Side-Chain Swaps in a Minibinder Against EngB

A methionine, with its flexible, sulfur-containing side chain, lay among the charged and polar residues of a surface helix in the probable GTP-binding protein EngB from Gammaproteobacteria. This helix, together with nearby strands and an N-terminal loop, formed the target site for a 72-residue minibinder. All structures and binding outcomes here were computed predictions, not laboratory measurements.

Target sequence: MAKFILPVYQEAKYLTSAAEFSDLPPDTGVEIAFIGRSNAGKSSALNVITGIKGLARISKTPGRTQMINFFSLNEKQCLVDLPGYGYAKVPRMIQERWEKLVNSYLKRRSSLRGLVVVMDIRHPLKEADEDVIEGAMKYSVPLHILLTKSDKLGQSVANRVFSTVQSRLIAYSDEISVQLFSSHDRTGLDEVKMLLNNWYIKKSNTKKKSCV

Starting binder sequence: SPTPKELFQIILEEIAKDPKNPREMTDAVAKKMTPEQLHDTAEWMLQNHSKQNKLAALLHQTLVDELLRKRQ

The two are predicted to dock like this:
Amino acid sequence: MAKFILPVYQEAKYLTSAAEFSDLPPDTGVEIAFIGRSNAGKSSALNVITGIKGLARISKTPGRTQMINFFSLNEKQCLVDLPGYGYAKVPRMIQERWEKLVNSYLKRRSSLRGLVVVMDIRHPLKEADEDVIEGAMKYSVPLHILLTKSDKLGQSVANRVFSTVQSRLIAYSDEISVQLFSSHDRTGLDEVKMLLNNWYIKKSNTKKKSCV
Amino acid sequence: SPTPKELFQIILEEIAKDPKNPREMTDAVAKKMTPEQLHDTAEWMLQNHSKQNKLAALLHQTLVDELLRKRQ
């Protein structure tokens, strides 16, 4: 019976940062990436998932806010923190570098098993979020939507937003999964970890288009 | 020895005894399972249950947490 490696999220450690596609570590393992608008709660979600306070602070270090940051879980598994988007009044050069870096990553990174798109439940599915979703779908990257800060809404309102987001995402694909999440009260933590575990143990041979 | 599916059913039966405390009831069974049983049952659950099902996720994570504790 083959045994799959289940990650130990508490063992996450900073590995490296990449400013360009050529800076990425060897494409030989399995990785799951997180992305989201600035202030969507991506850093808090990563900290809660790993149980490491301040893990994602490395991604906010001067000079690294526009980089891809890699955190090893072990020799074969990584969590990847993609640079945030949706900043007001960002210079075009910075926006274009972001687009080039992220699109190249989504298109060419064979180790990538899935993308978690983090959205504040109070401001879901902005145009920039939809652009990311469309890009991931173009390159056949599995998607999971994490609706963060659900504790900021009453249960009825949060469930209504969830249903609305889920309905809108069916127009893109019925394979996109969505869940509620709160770093504050830990709503959805077990669910996202189970999804990540599933992605880490799957084979990656069907995510890339082979006819380029 | 019981299969992963049988161990999963045993856990559901324990939860039924106190449905308000599913994590504690799962943990009580998990503490009696070998590392191999914990691993195989957790893996079986990944292949057989929805990741969005709250109870399934709770059970899965409880088994994984105990497995990791036993490996230390």
């Amino acid at each position: 019976m083959a045994k799959f490696i289940l990650p130990v999220y508490q063992e996450a450690k900073y590995l490296t940062s990449a400013a360009e596609f050529s800076d990425l570590p060897p494409d030989t393992g399995v990785e799951i990436a997180f992305i989201g608008r600035s202030n969507a709660g991506k850093s808090s979600a990563l900290n809660v998932i790993t149980g490491i306070k301040g893990l994602a602070r490395i991604s906010k270090t001067p000079g690294r806010t526009q980089m891809i940051n890699f955190f090893s879980l072990n020799e074969k598994q990584c969590l990847v923190d993609l640079p945030g988007y949706g900043y007001a009044k960002v210079p075009r050069m910075i926006q274009e570098r972001w687009e080039k870096l992220v699109n190249s990553y989504l298109k060419r990174r064979s180790s990538l098993r899935g993308l978690v798109v983090v959205m504040d439940i109070r401001h879901p599915l902005k145009e920039a979020d939809e652009d990311v979703i469309e890009g991931a779908m173009k390159y056949s990257v599995p998607l999971h939507i994490l609706l963060t800060k659900s504790d900021k809404l009453g249960q009825s309102v949060a469930n209504r937003v969830f249903s609305t987001v889920q309905s809108r995402l069916i127009a893109y694909s019925d394979e996109i999964s969505v869940q509620l999440f709160s770093s504050h009260d830990r709503t959805g933590l077990d669910e996202v970890k189970m999804l990540l575990n599933n992605w880490y143990i799957k084979k990656s041979n069907t995510k890339k288009k082979s006819c380029v | 020895s019981p299969t992963p599916k049988e161990l999963f059913q045993i856990i559901l039966e324990e939860i039924a005894k106190d449905p308000k405390n599913p994590r504690e009831m799962t943990d009580a069974v998990a503490k009696k399972m070998t590392p191999e049983q914990l691993h195989d049952t957790a893996e079986w659950m990944l292949q057989n249950h929805s990741k969005q099902n709250k109870l399934a996720a709770l059970l899965h994570q409880t088994l994984v947490d105990e497995l990791l504790r036993k490996r230390q």

The methionine, M194 of the target, faced binder helices 3 and 4 and the loop between them. Each candidate carried one or two swaps and was compared with the template, meaning the best design up to that point. The starting binder was the first template.

1. Our calculations indicated that A56F and H60N, made together in binder helix 4, strongly disfavored complex formation. In the template, A56 grazed target M194, while H60 lay against that methionine and hydrogen-bonded to target N197. The candidate could not be placed reliably on the target, and neither swap could be blamed alone. Both were set aside.

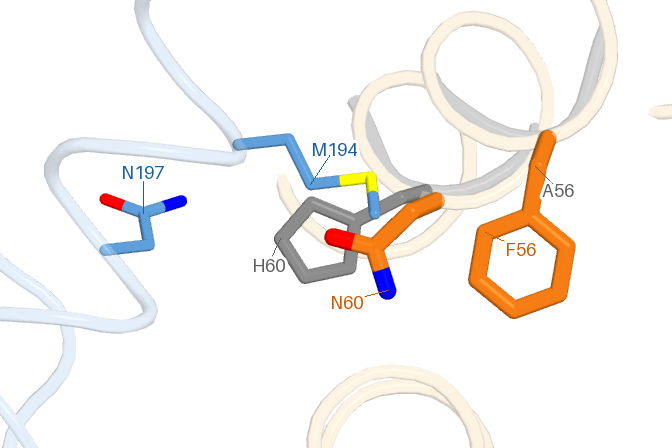
Binder swaps A56F and H60N near target M194 and N197, with old side chains in gray, new ones in orange and target residues in blue. Each close-up shows one of several predicted models, with close polar atoms joined by dashes; the text goes by what most predictions agree on, which may be fewer bonds.

2. With A57I in place in helix 4, predicted binding fell. The binder's alanine had nestled against target D190, E191 and M194, and no dependable bound arrangement emerged for the isoleucine variant. A branched side chain may have been too bulky for a space that suited a methyl group. The template kept A57.

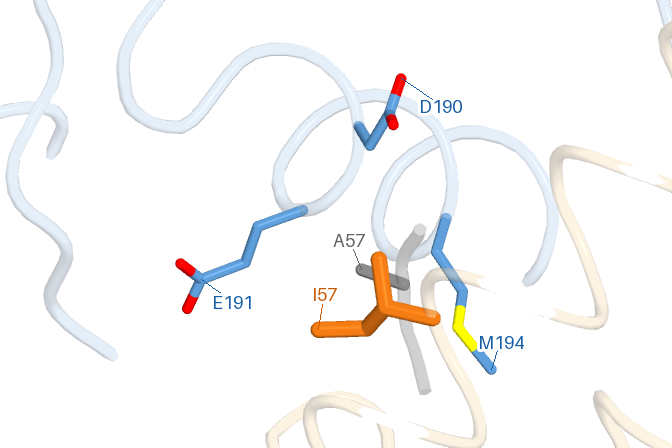
Binder swap A57I beside target D190, E191 and M194.

3. When it came to L46F in helix 3, modelled binding got much worse. The binder's leucine had rested against target M194, N197, N198 and I201, with a backbone hydrogen bond to N198. The variant's position on the target was uncertain. Since phenylalanine is also hydrophobic, the likely difficulty was the shape of its broad, rigid ring. Leucine stayed.

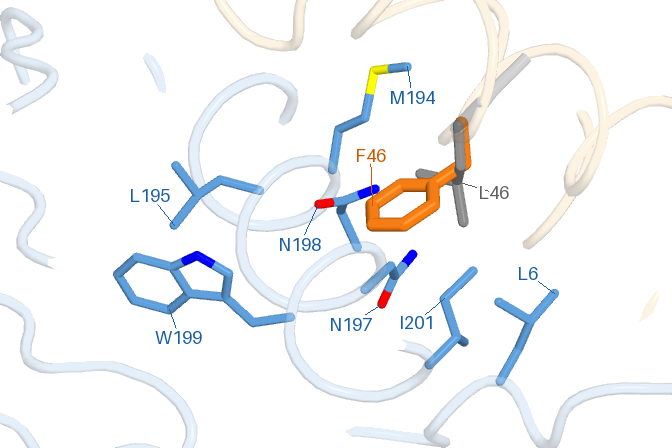
Binder swap L46F, overlaid on the earlier design's pose, among target residues including M194, N197, N198 and I201.

4. Computed binding of the target deteriorated after A42G in helix 3. The binder's alanine had only brushed target L6, and the glycine variant gave no trustworthy model of the complex. So faint a contact explained little, but glycine makes a backbone more flexible and may have loosened the helix. The swap was dropped.

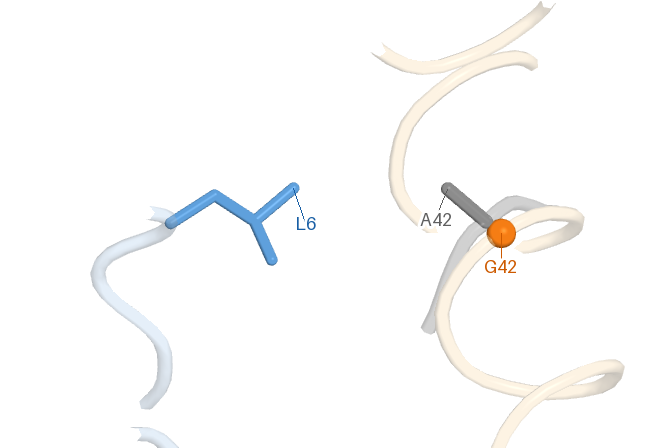
Binder swap A42G next to target L6.

5. The H60W candidate, altered in helix 4, was expected to bind far more weakly than the template. No convincing complex was obtained to show what replaced the histidine's contacts with target M194 and N197. Tryptophan can also donate a hydrogen bond, but its larger ring system probably could not adopt the same geometry. H60 was retained.

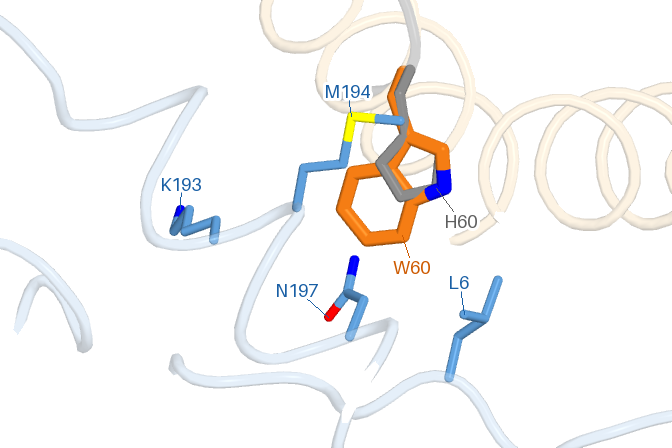
Binder swap H60W, overlaid on the earlier design's pose, with target L6, K193, M194 and N197.

6. The E43I swap in helix 3 registered a large rise in predicted affinity. The binder's glutamate had leaned on target F4, whereas isoleucine kept that contact and also reached L6 and I201. These nonpolar residues formed a patch spanning the target's N-terminal loop and helix, which plausibly suited a hydrocarbon side chain better than a carboxylate. This candidate became the template.

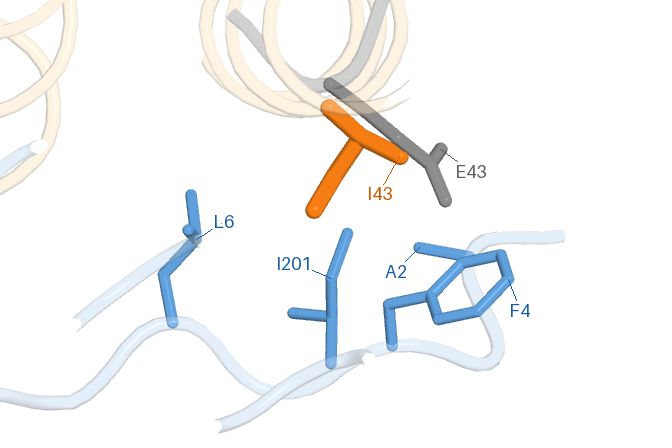
Binder swap E43I with target A2, F4, L6 and I201.

7. The calculations indicated that L46A, in helix 3, was highly unfavorable for complex formation. Alanine preserved the backbone hydrogen bond to target N198 but gave up leucine's packing against M194, N197, N198 and I201. Elsewhere, binder Q47 met target I201, and binder H39 parted from target A2. The leucine side chain appeared to supply most of this position's value, and it was kept.

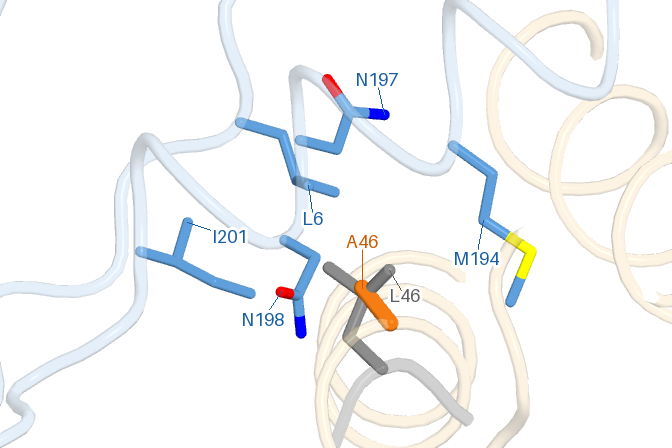
Binder swap L46A with target L6, M194, N197, N198 and I201.

8. With Q52R in the loop between helices 3 and 4, modelled binding declined. The binder's glutamine had hydrogen-bonded to target Q179 and lain against E191, while arginine merely skimmed S177. No salt bridge to E191 appeared despite the new positive charge, suggesting that the longer side chain fitted poorly. The template was unchanged.

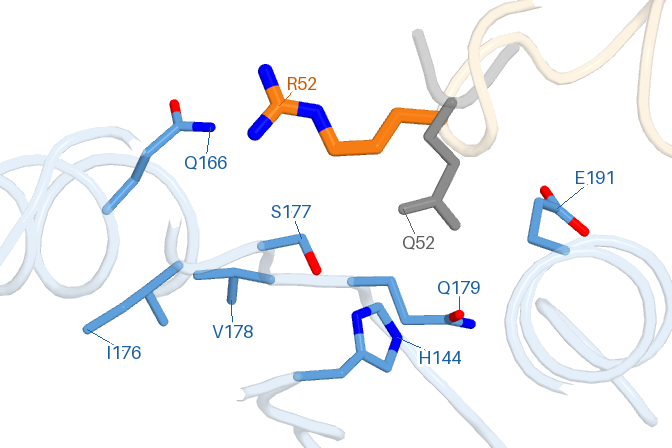
Binder swap Q52R among target residues including S177, Q179 and E191.

9. As for A57Y in helix 4, predicted binding became far worse. Tyrosine retained alanine's contacts with target D190, E191 and M194 and even added a hydrogen bond to E191, although binder L46 lost its backbone bond to target N198. Taken with A57I, this suggested that bulk here disturbed the close seating of the helices. Alanine remained.

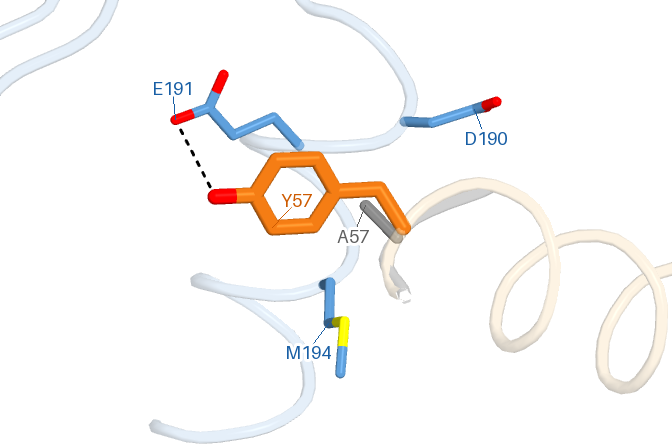
Binder swap A57Y facing target D190, E191 and M194.

10. Computed binding improved after L68N, toward the end of helix 4. Both side chains rested on target V8, and the candidate lost the contact of binder H39 with target A2 as well as the L46 backbone bond to target N198. The contacts therefore did not explain the gain, though a polar amide might suit a partly exposed position. L68N joined E43I in the template.

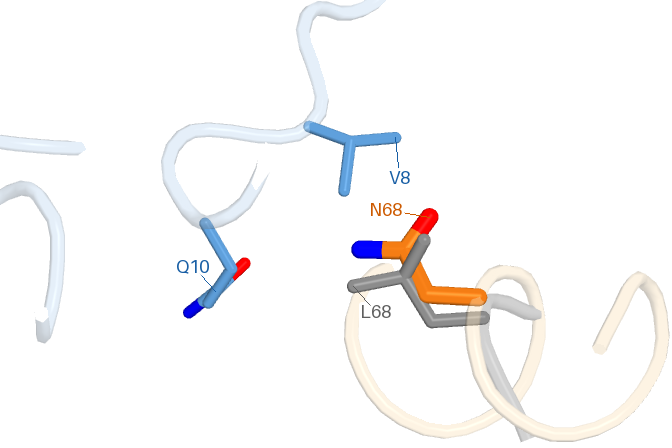
Binder swap L68N near target V8 and Q10.

11. The candidate bearing H49Y, in the loop after helix 3, was expected to bind more weakly than the template. Tyrosine, like histidine, made only glancing contact with target M194. Binder L46 regained its backbone bond to target N198, and binder K54 settled against target E191, so the contacts offered no clear reason for the decline. The swap was not carried forward.

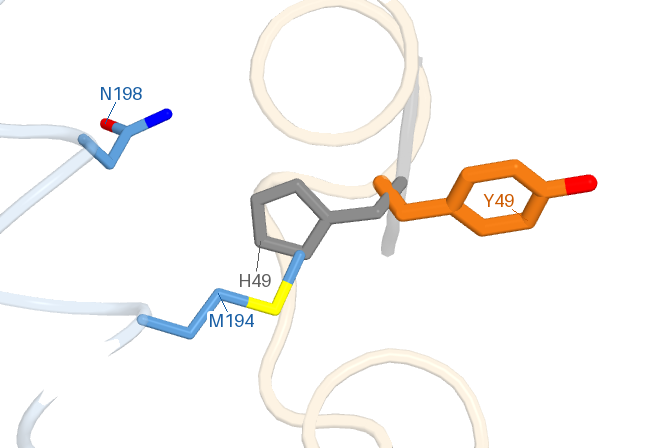
Binder swap H49Y beside target M194 and N198.

12. Our calculations indicated that L46Q in helix 3, combined with H60M in helix 4, greatly disfavored association. Both original residues had touched target M194, and the candidate had no well-defined placement. Glutamine put a polar group where leucine had met target M194 and I201, while methionine lacked histidine's aptitude for hydrogen bonding to N197. Either could have contributed, and neither was adopted.

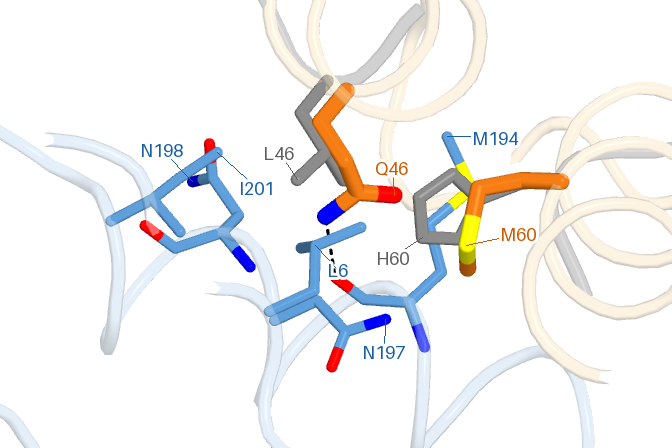
Binder swaps L46Q and H60M with target L6, M194, N197, N198 and I201.

13. With H49Y in the loop and the reversion N68L in helix 4, predicted binding dropped. Binder position 49 still scarcely reached target M194, position 68 still lay on target V8, and the L46 backbone bond to target N198 returned. These contacts did not account for the result, but it agreed with the separate comparisons in candidates 10 and 11. The template kept H49 and N68.

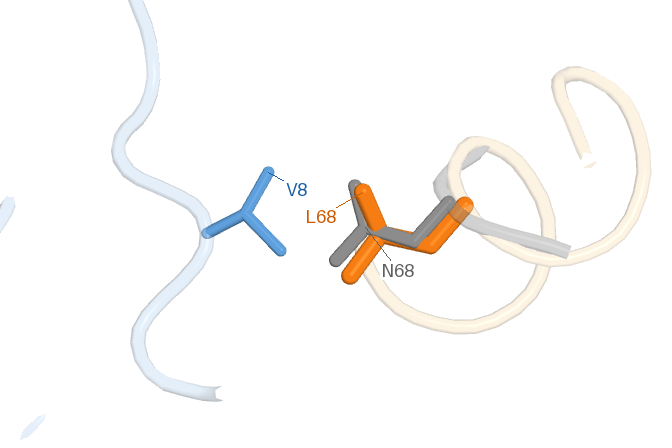
Binder swap N68L next to target V8.

14. When it came to K51P in the loop and L59I in helix 4, modelled binding got better. Binder K51 had touched the target in the starting design but had no persistent contact in this template, whereas proline sat against target M194 and L195. Neither leucine nor isoleucine at binder position 59 made lasting contact with the target, and binder A56 lost its packing on target M194. Proline may have offered a nonpolar surface and stiffened the loop, but its effect was not separated from that of L59I. Both swaps entered the template.

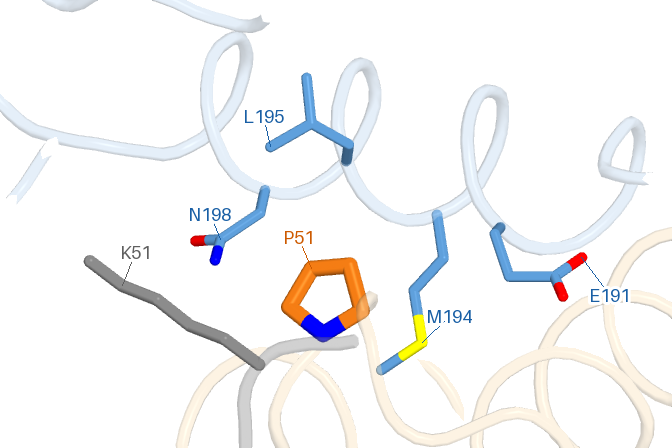
Binder swap K51P, with the old binder overlaid on the new pose, near target E191, M194, L195 and N198.

15. Computed binding remained comparable after L67R in helix 4. The binder's leucine had only lightly touched target L6, and arginine found no stable partner on the target, while binder H39 came to lie against L6. Position 67 was probably peripheral enough to tolerate a charge. With no clear advantage, the swap was left out.

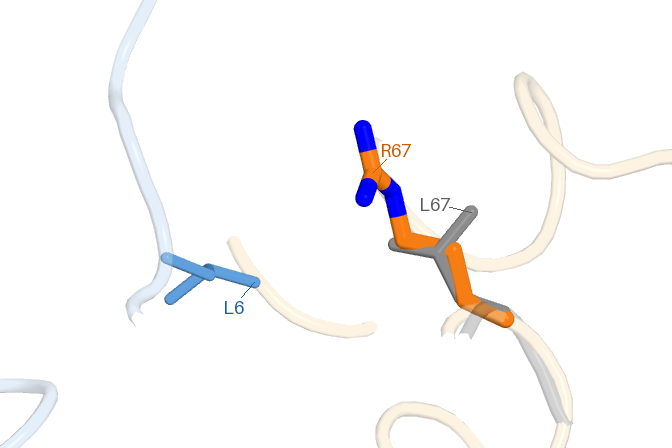
Binder swap L67R near target L6.

The best design overall was candidate 14, which carried E43I, K51P, L59I and L68N. It was predicted to bind far better than the starting binder, and its interface was modelled with confidence.

Final binder sequence: SPTPKELFQIILEEIAKDPKNPREMTDAVAKKMTPEQLHDTAIWMLQNHSPQNKLAALIHQTLVDELNRKRQ

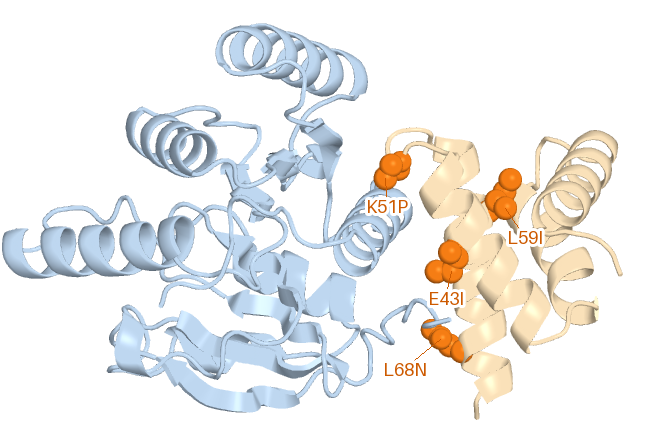
The whole final complex, with the target in pale blue, the binder in pale orange and side chains that differ from the start as orange spheres.

The predictions favored a binder that covered target M194 and the neighboring F4, L6 and I201 patch with moderately sized nonpolar side chains. Isoleucine suited binder position 43, and leucine at 46 did much better than either phenylalanine or alanine. Proline at 51, tested only alongside isoleucine at 59, met target M194 and L195. Position 57 favored a small alanine, and position 60 a histidine that both touched target M194 and hydrogen-bonded to N197.

Around this center, the models preferred glutamine to arginine at binder position 52, histidine to tyrosine at 49 and asparagine to leucine at 68. Binder R23 formed a salt bridge with target D190, H39 hydrogen-bonded to the backbone of target F4, and Q61 hydrogen-bonded to target N197, although none of these was varied. Added hydrogen bonds were not in themselves a reliable guide. Above all, the predictions argued against extra bulk at positions 57 and 60, glycine at 42, and replacement of the leucine at 46.